# Sequence changes in a minibinder against SsrA-binding protein

The target is SsrA-binding protein.

Target sequence: MAKKKDSNALAQNRKASFDYAIEDTIEAGMVLTGTEIKSVRQSKINIADAYVRFDGGEATLHNCHISPFEQGNRFNHDPLRVRKLLLHKKQINQLIGASGRDGYTIIPLKVYIKNGFAKCLLGVGKGKKKYDKREDLKKKDAKRDVDRAMRDRQKY

Starting binder: PSEEERERLAKIAELEDRFVAALNRAVREGTEESFEHALEIYQRALFLASSDEEMLEIMRRIREKLPDSPKTSQYLSEFNEILELPQ

Here is the predicted structure of the unmutated complex.
């Protein structure tokens, strides 16, 4: 039986690329209970509406649904429990700085298992309104023109 | 080693000691809360490993610091099974 490598994402936020221009990604660990880890391995996790907060220098994952594990004998988790994300101190500071920029947010992109640990890939993204793709393209072209003009002036 | 590397190694050592204490407490108390708390610290310590080799070294040091008892071995084995890590 052939094994699939990184294509074994256990959850993906497929609409993130429609809603956001993703400019950078950072891999976080997830602190899960024993029953949560078992459910995640069965792909019983949904991050479509999940979001990240930063509280007291720590990143937390909200609105991440992990179904109860049906063979949990003693304890089962609250499916929408707030989960701690594991990141190095420098990465937390980077994400806080990025999320403070107007129009930027941190989006959970996918969850997968790596070396036995649940990982959540976080994206630094700028929101795209669902108003007009033509307007988005106009802004992109204008930004590129401004960036080129400013670069040329700095040279001279 | 860089200041960042020294901080990371120091944090690993701290979490190893905290895990040993938390696992000993979980074995003594036998509660779900103490079990899950120990598992959380285990995940935090192993997350800081920069390679599979370093992760195995962390696991080895933890094992050396724990009492040689059936309950301690059972709980540690259960944690490794939950995380799909080598025994």
């Amino acid at each position: 039986m052939a094994k699939k490598k990184d294509s074994n994402a256990l959850a993906q936020n497929r609409k993130a690329s429609f809603d956001y221009a993703i400019e950078d990604t950072i891999e976080a660990g997830m602190v899960l209970t024993g029953t949560e880890i078992k459910s995640v391995r069965q792909s019983k996790i949904n991050i479509a509406d999940a979001y990240v907060r930063f509280d007291g220098g720590e990143a937390t994952l909200h609105n991440c649904h992990i179904s109860p594990f049906e063979q949990g004998n003693r304890f089962n988790h609250d499916p929408l429990r707030v989960r701690k994300l594991l990141l190095h101190k420098k990465q937390i500071n980077q994400l806080i700085g990025a999320s403070g920029r107007d129009g930027y947010t941190i989006i959970p992109l996918k969850v997968y298992i790596k070396n036995g640990f649940a990982k959540c890939l976080l994206g630094v993204g700028k929101g795209k309104k669902k108003y007009d793709k033509r307007e988005d393209l106009k802004k992109k072209d204008a930004k590129r023109d401004v960036d080129r003009a400013m670069r040329d002036r700095q040279k001279y | 080693p860089s200041e960042e590397e020294r901080e990371r190694l120091a944090k690993i050592a701290e979490l190893e000691d905290r895990f040993v204490a938390a696992l000993n407490r979980a074995v003594r108390e036998g509660t779900e809360e103490s079990f899950e708390h120990a598992l959380e610290i285990y995940q935090r310590a192993l997350f800081l490993a920069s390679s599979d080799e370093e992760m195995l070294e962390i696991m080895r040091r933890i094992r050396e610091k724990l009492p040689d008892s059936p309950k301690t071995s059972q709980y540690l084995s259960e944690f490794n099974e939950i995380l799909e890590l080598p025994q």

All structures and outcomes here are computational predictions, untested by experiment.

## 1. Glu36 to Asn, Met55 to His

Changing the binder's Glu36 to Asn and Met55 to His is predicted to strengthen binding, and both changes are kept. On helix 2, Asn36 preserves glutamate's packing on target Thr33 and its hydrogen bond to the target's Gly34 backbone. On helix 3, His55 takes over methionine's contact with target Phe117. Binder Leu39 gains target Thr33, while binder Leu83 leaves Phe117. Neither change can be credited alone.

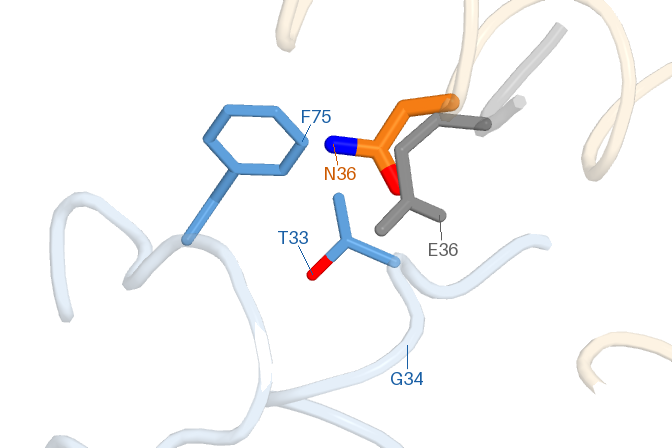
Glu36 to Asn near target Thr33, Gly34 and Phe75, with the old side chain gray, the new one orange and target residues blue. Throughout, dashed lines are the polar contacts of just the one model drawn; the discussion ignores those that don't recur across predictions.

## 2. Phe47 to Leu

Phe47 to Leu, on helix 2, gives a far poorer predicted binder than the best design so far. The ring lies against target Gly29, Leu86, Leu87 and His88. Leucine keeps the first two but trades the others for target Phe117 and Lys119, suggesting that this patch needs a broad ring as well as hydrophobicity.

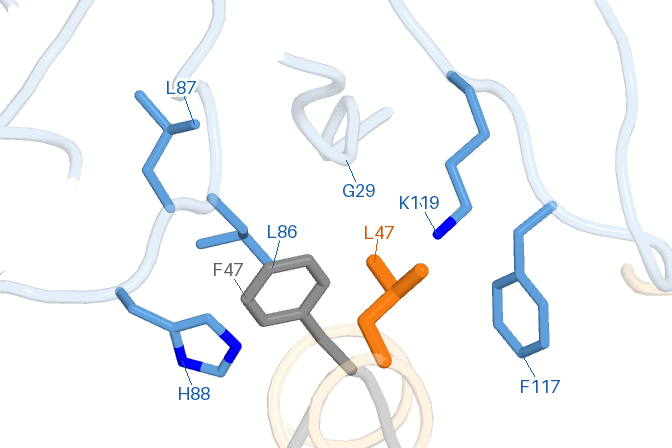
Phe47 to Leu among target Gly29, Leu86, Leu87, His88, Phe117 and Lys119.

## 3. Asn36 to Thr, Leu85 to Tyr

Asn36 to Thr with Leu85 to Tyr is strongly disfavored by the calculation. Threonine only grazes target Thr33 and loses the hydrogen bond to target Gly34. In the binder's terminal loop, Tyr85 still meets target Phe117, but binder His55 no longer does. Either change could be responsible.

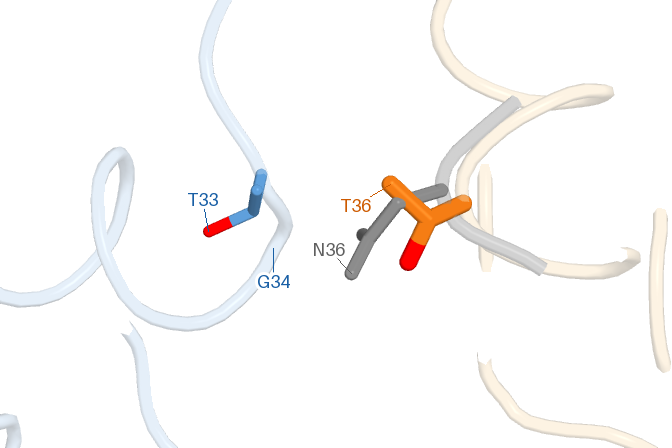
Asn36 to Thr beside target Thr33 and Gly34.

## 4. Asn36 to Ser

On its own, Asn36 to Ser is expected to reduce affinity. The hydrogen bond to target Gly34 disappears, along with most of the packing on target Thr33. Serine can form hydrogen bonds, but it is probably too short to make this one.

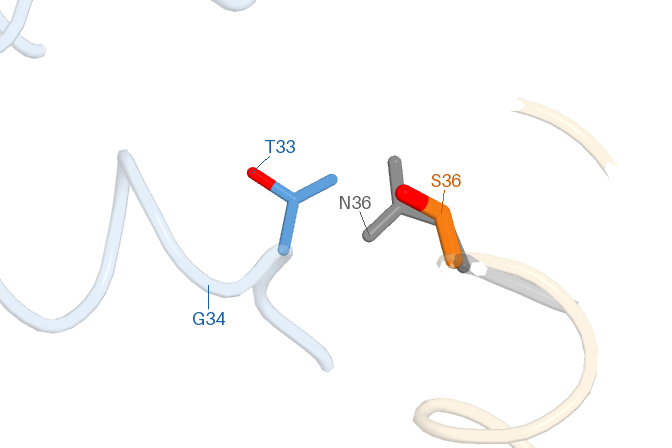
Asn36 to Ser beside target Thr33 and Gly34.

## 5. Leu39 to Val

Leu39 to Val, on helix 2, is predicted to be neutral and is not kept. The shorter valine gives up target Thr33 and only brushes target Leu32 and Ile37. Binder Ile82 gains target Lys38, while binder His55 and Leu85 lose target Phe117. These contacts may be minor, or the shifts may cancel.

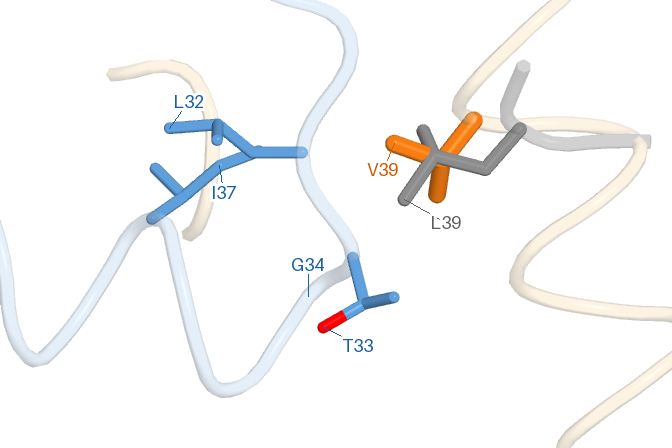
Leu39 to Val near target Leu32, Thr33, Gly34 and Ile37.

## 6. Glu32 to Gly, Asn36 to His

Together, Glu32 to Gly and Asn36 to His are predicted to weaken binding greatly. Glycine loses most of the contact with target Phe75 and may also loosen helix 2. Histidine stays against target Thr33 but, like threonine and serine, misses the hydrogen bond to target Gly34.

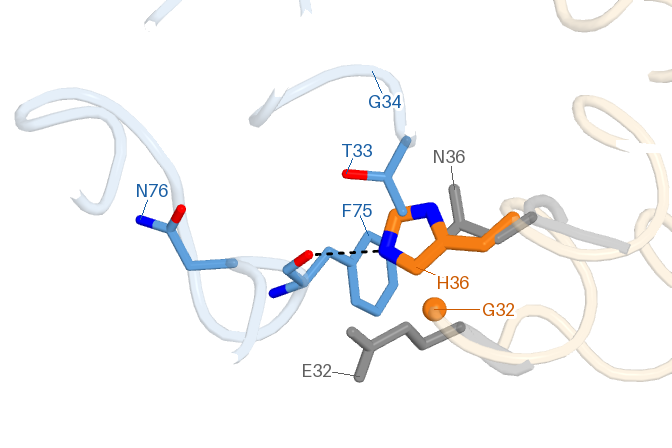
Glu32 to Gly and Asn36 to His near target Thr33, Gly34, Phe75 and Asn76.

## 7. Phe47 to Ser

Phe47 to Ser is predicted to be highly deleterious. Of the ring's contacts, only a faint touch on target Leu86 remains. A small polar side chain presumably leaves this largely nonpolar patch uncovered.

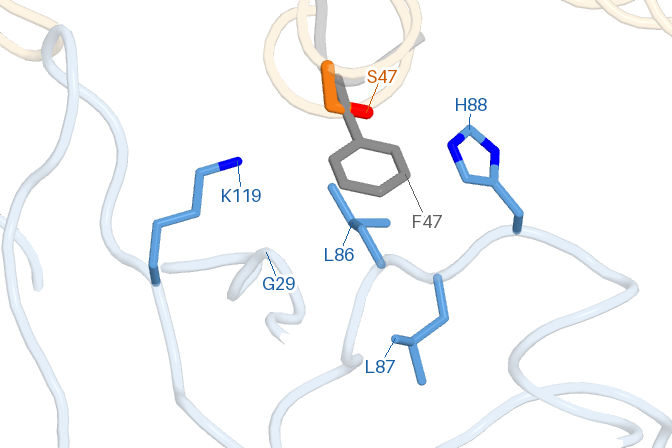
Phe47 to Ser among target Gly29, Leu86, Leu87, His88 and Lys119.

## 8. Arg44 to Lys, Glu84 to Gln

Combining Arg44 to Lys with Glu84 to Gln leaves predicted affinity about the same, and neither is kept. On helix 2, Lys44 loses arginine's salt bridge to target Glu58 and its packing on target Leu86, while remaining near the target's positive Lys84. In the terminal loop, Gln84 rests on target Arg41 without a salt bridge. Both bridges appear dispensable here.

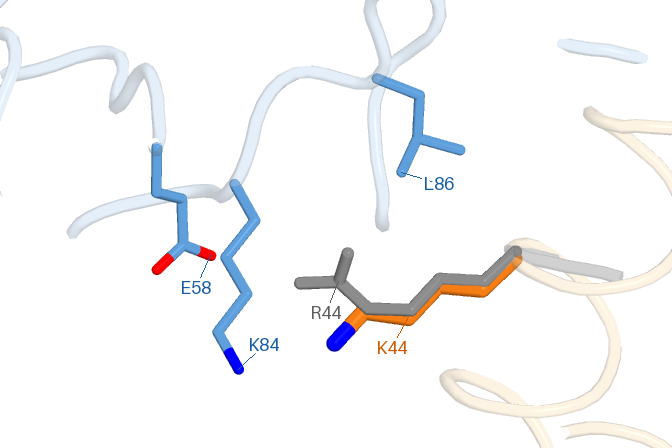
Arg44 to Lys near target Glu58, Lys84 and Leu86.

## 9. Glu5 to Asp

The calculation is indifferent to Glu5 to Asp, so glutamate stays. This helix 1 position keeps its charge and makes no lasting target contact with either side chain.

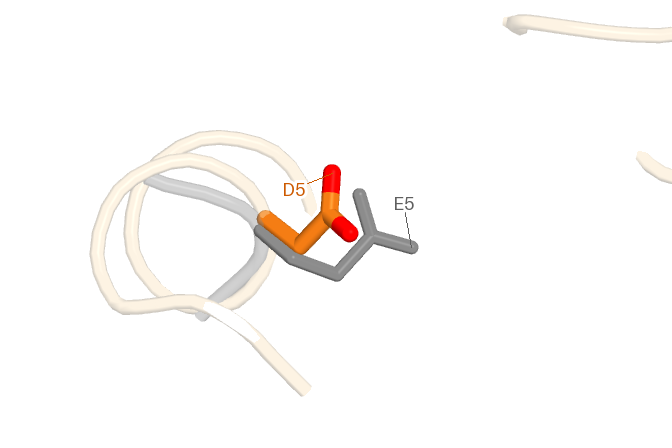
Glu5 to Asp, with no target residue close enough to draw.

## 10. Phe35 to Leu, Leu46 to Phe

Phe35 to Leu plus Leu46 to Phe is expected to enhance affinity greatly, and both helix 2 changes are carried forward. Leu35 gives up contacts with target Arg74 and Phe75, while Phe46 keeps leucine's partner, target Phe117. Binder Leu83 returns to Phe117 as binder His55 leaves it, and binder Glu84 now packs against target Gly116 and hydrogen bonds to its backbone. Packing between aromatic rings may seat this region better, but no mutant separates the two changes.

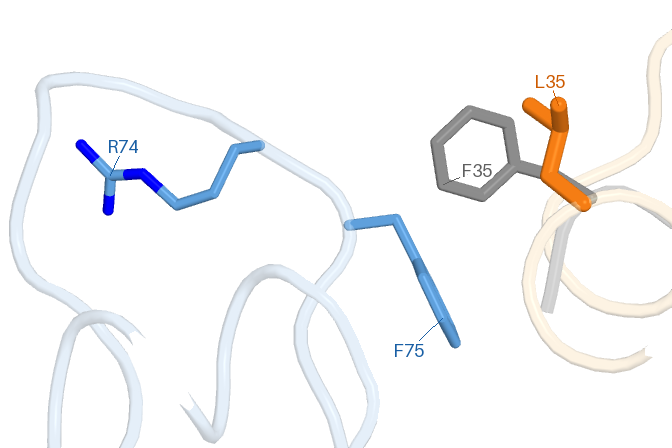
Phe35 to Leu beside target Arg74 and Phe75.

## 11. Glu40 to Arg

Glu40 to Arg, on helix 2, is heavily disfavored relative to the best design so far. Arginine still touches target Val31 but loses the salt bridge to target Lys84, which probably repels it. Binder Arg44 also loses its bridge to target Glu58, and binder Glu84 leaves target Gly116, although binder Ile82 gains target Lys38.

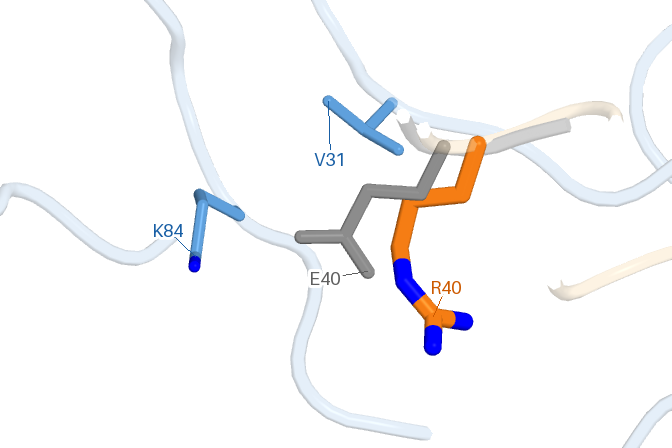
Glu40 to Arg near target Val31 and Lys84.

## 12. Ile82 to Thr

Ile82 to Thr, on helix 4, is predicted to be neutral and is not adopted. Threonine loses target Gly34 but retains target Ile37. The backbone hydrogen bond to target Arg41 also persists, as it requires no particular binder side chain.

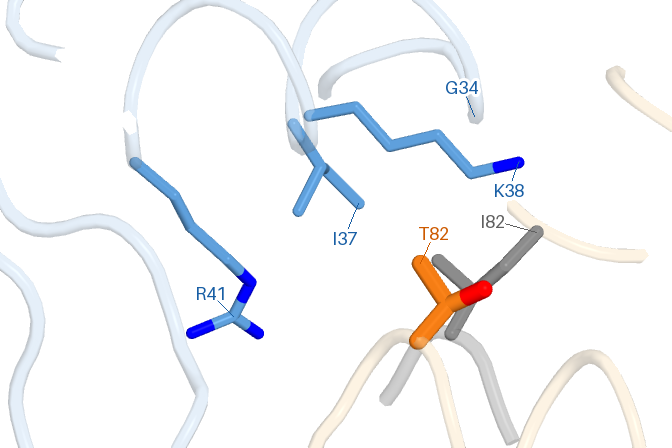
Ile82 to Thr near target Gly34, Ile37, Lys38 and Arg41.

## 13. Gln43 to Tyr, Arg44 to Pro

The mutant carrying Gln43 to Tyr and Arg44 to Pro is a far poorer predicted binder. It cannot be placed reliably on the target, so its contacts are unknown. Tyrosine may disrupt glutamine's hydrogen bond to the target's Leu32 backbone. Proline removes the side chain that reaches target Glu58 and Leu86, and likely distorts helix 2.

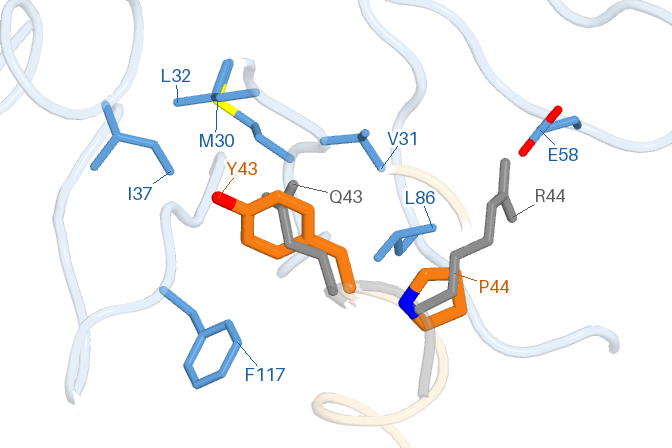
Gln43 to Tyr and Arg44 to Pro, laid onto the earlier design's pose, near target Val31, Leu32, Glu58 and Leu86.

## 14. Glu40 to Asp, Glu84 to Arg

Pairing Glu40 to Asp with Glu84 to Arg is predicted to weaken binding. The shorter Asp40 touches target Val31, as binder Gln43 now does, but no longer bridges to target Lys84. Binder Arg84 loses the hydrogen bond to target Gly116 and puts positive charge beside target Arg41. Both changes could contribute.

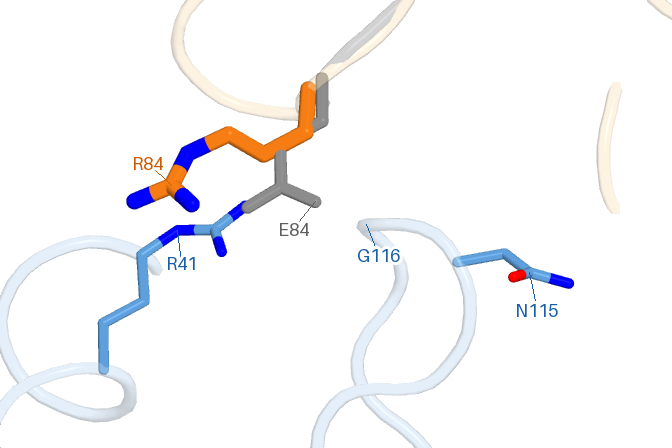
Glu84 to Arg near target Arg41, Asn115 and Gly116.

## 15. Arg44 to Asp

Arg44 to Asp is expected to reduce affinity sharply. Aspartate leaves target Glu58 and Leu86 and forms a salt bridge with target Lys84, but binder Glu40 loses its own bridge to that lysine. Binder Phe47 also loses target Gly29. Since lysine seems tolerated at position 44, the likely problem is an acid competing with Glu40 and facing the target's acidic Glu58.

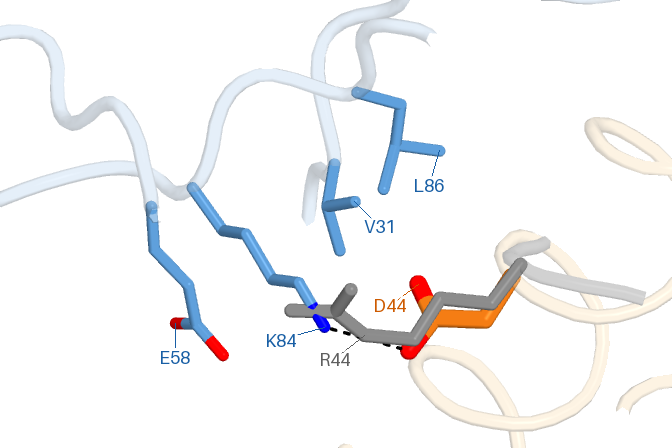
Arg44 to Asp near target Val31, Glu58, Lys84 and Leu86.

## 16. Glu40 to Ile, Ile82 to Leu

With Glu40 to Ile and Ile82 to Leu, predicted binding is essentially unchanged, and the pair is not kept. Ile40 stays on target Val31, but the salt bridges to target Lys84 and Glu58 both go. Leu82 exchanges target Gly34 for target Lys38. The changes could be individually neutral or could offset each other.

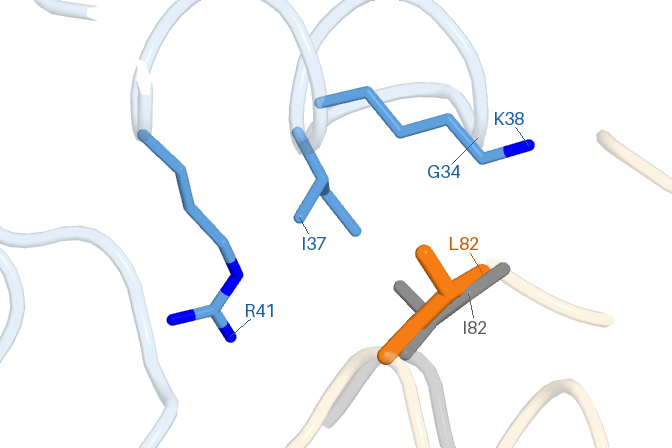
Ile82 to Leu near target Gly34, Ile37, Lys38 and Arg41.

## 17. Ile82 to Leu

Ile82 to Leu alone is predicted to be beneficial and is kept. Leucine lies against target Ile37 and Lys38 and preserves the backbone hydrogen bond to target Arg41. Branching farther from the backbone may fit this target helix better. The result also implies that Ile40 cancels a gain in the previous mutant.

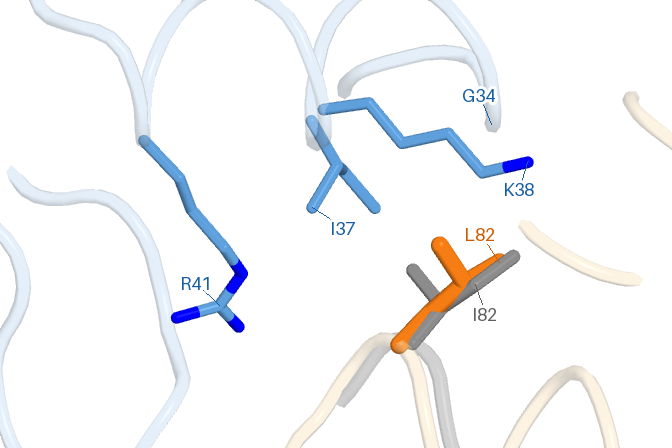
Ile82 to Leu beside target Gly34, Ile37, Lys38 and Arg41.

## 18. Glu40 to Arg

With Leu82 in place, Glu40 to Arg is again predicted to be strongly deleterious. Contact with target Val31 survives, but the bridges to target Lys84 and Glu58 break, and binder Leu82 loses target Ile37. Charge repulsion remains the likely cause.

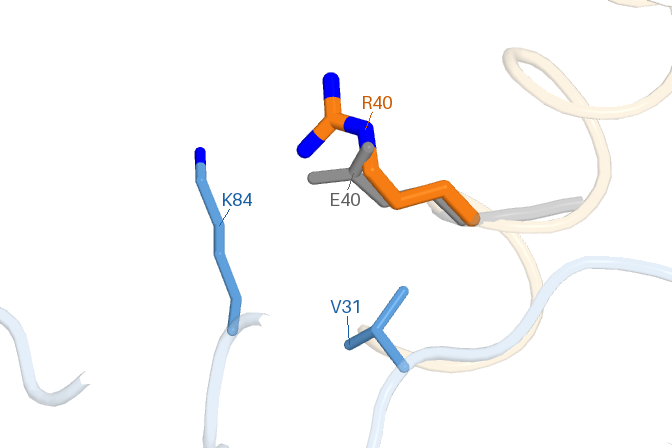
Glu40 to Arg beside target Val31 and Lys84.

## What the predictions favor

The best design overall is mutant 17, a far better predicted binder than the start. It carries Phe35 to Leu, Glu36 to Asn, Leu46 to Phe, Met55 to His and Ile82 to Leu.

Final binder: PSEEERERLAKIAELEDRFVAALNRAVREGTEESLNHALEIYQRAFFLASSDEEHLEIMRRIREKLPDSPKTSQYLSEFNELLELPQ

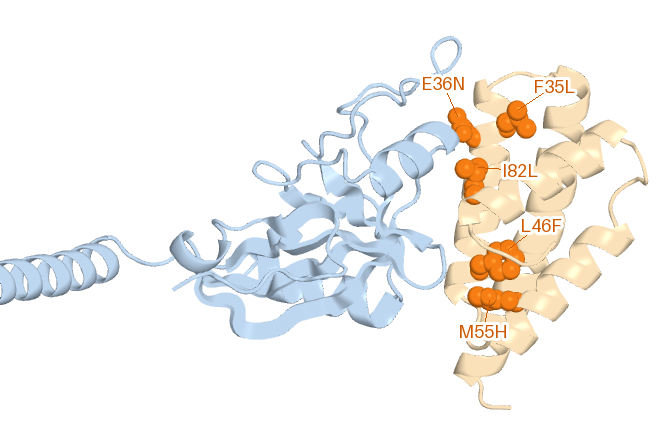
The final complex, with the target pale blue, the binder pale orange and side chains that differ from the start as orange spheres.

Binder helix 2 carries most of the interface. The predictions favor an aromatic ring at position 47 against target Leu86, Leu87 and His88, and glutamate at 40 opposite target Lys84. Position 36 appears to need a side chain that hydrogen bonds to the target's Gly34 backbone, as asparagine does. Binder Gln43 makes a similar bond to target Leu32, though it is never tested alone.

Nonpolar binder residues at 46, 83 and 85 gather around target Phe117, with Phe46 favored in combination with Leu35. Leucine is preferred at binder position 82, against target Ile37 and Lys38. Glutamate at binder position 84 suits target Arg41 and Gly116, although glutamine seems tolerated in an earlier background.

The calculation disfavors shrinking binder Phe47 or placing serine at 36, arginine at 40 or aspartate at 44. On the weaker evidence of paired changes, it also argues against glycine at 32, proline at 44 and positive charge facing target Arg41.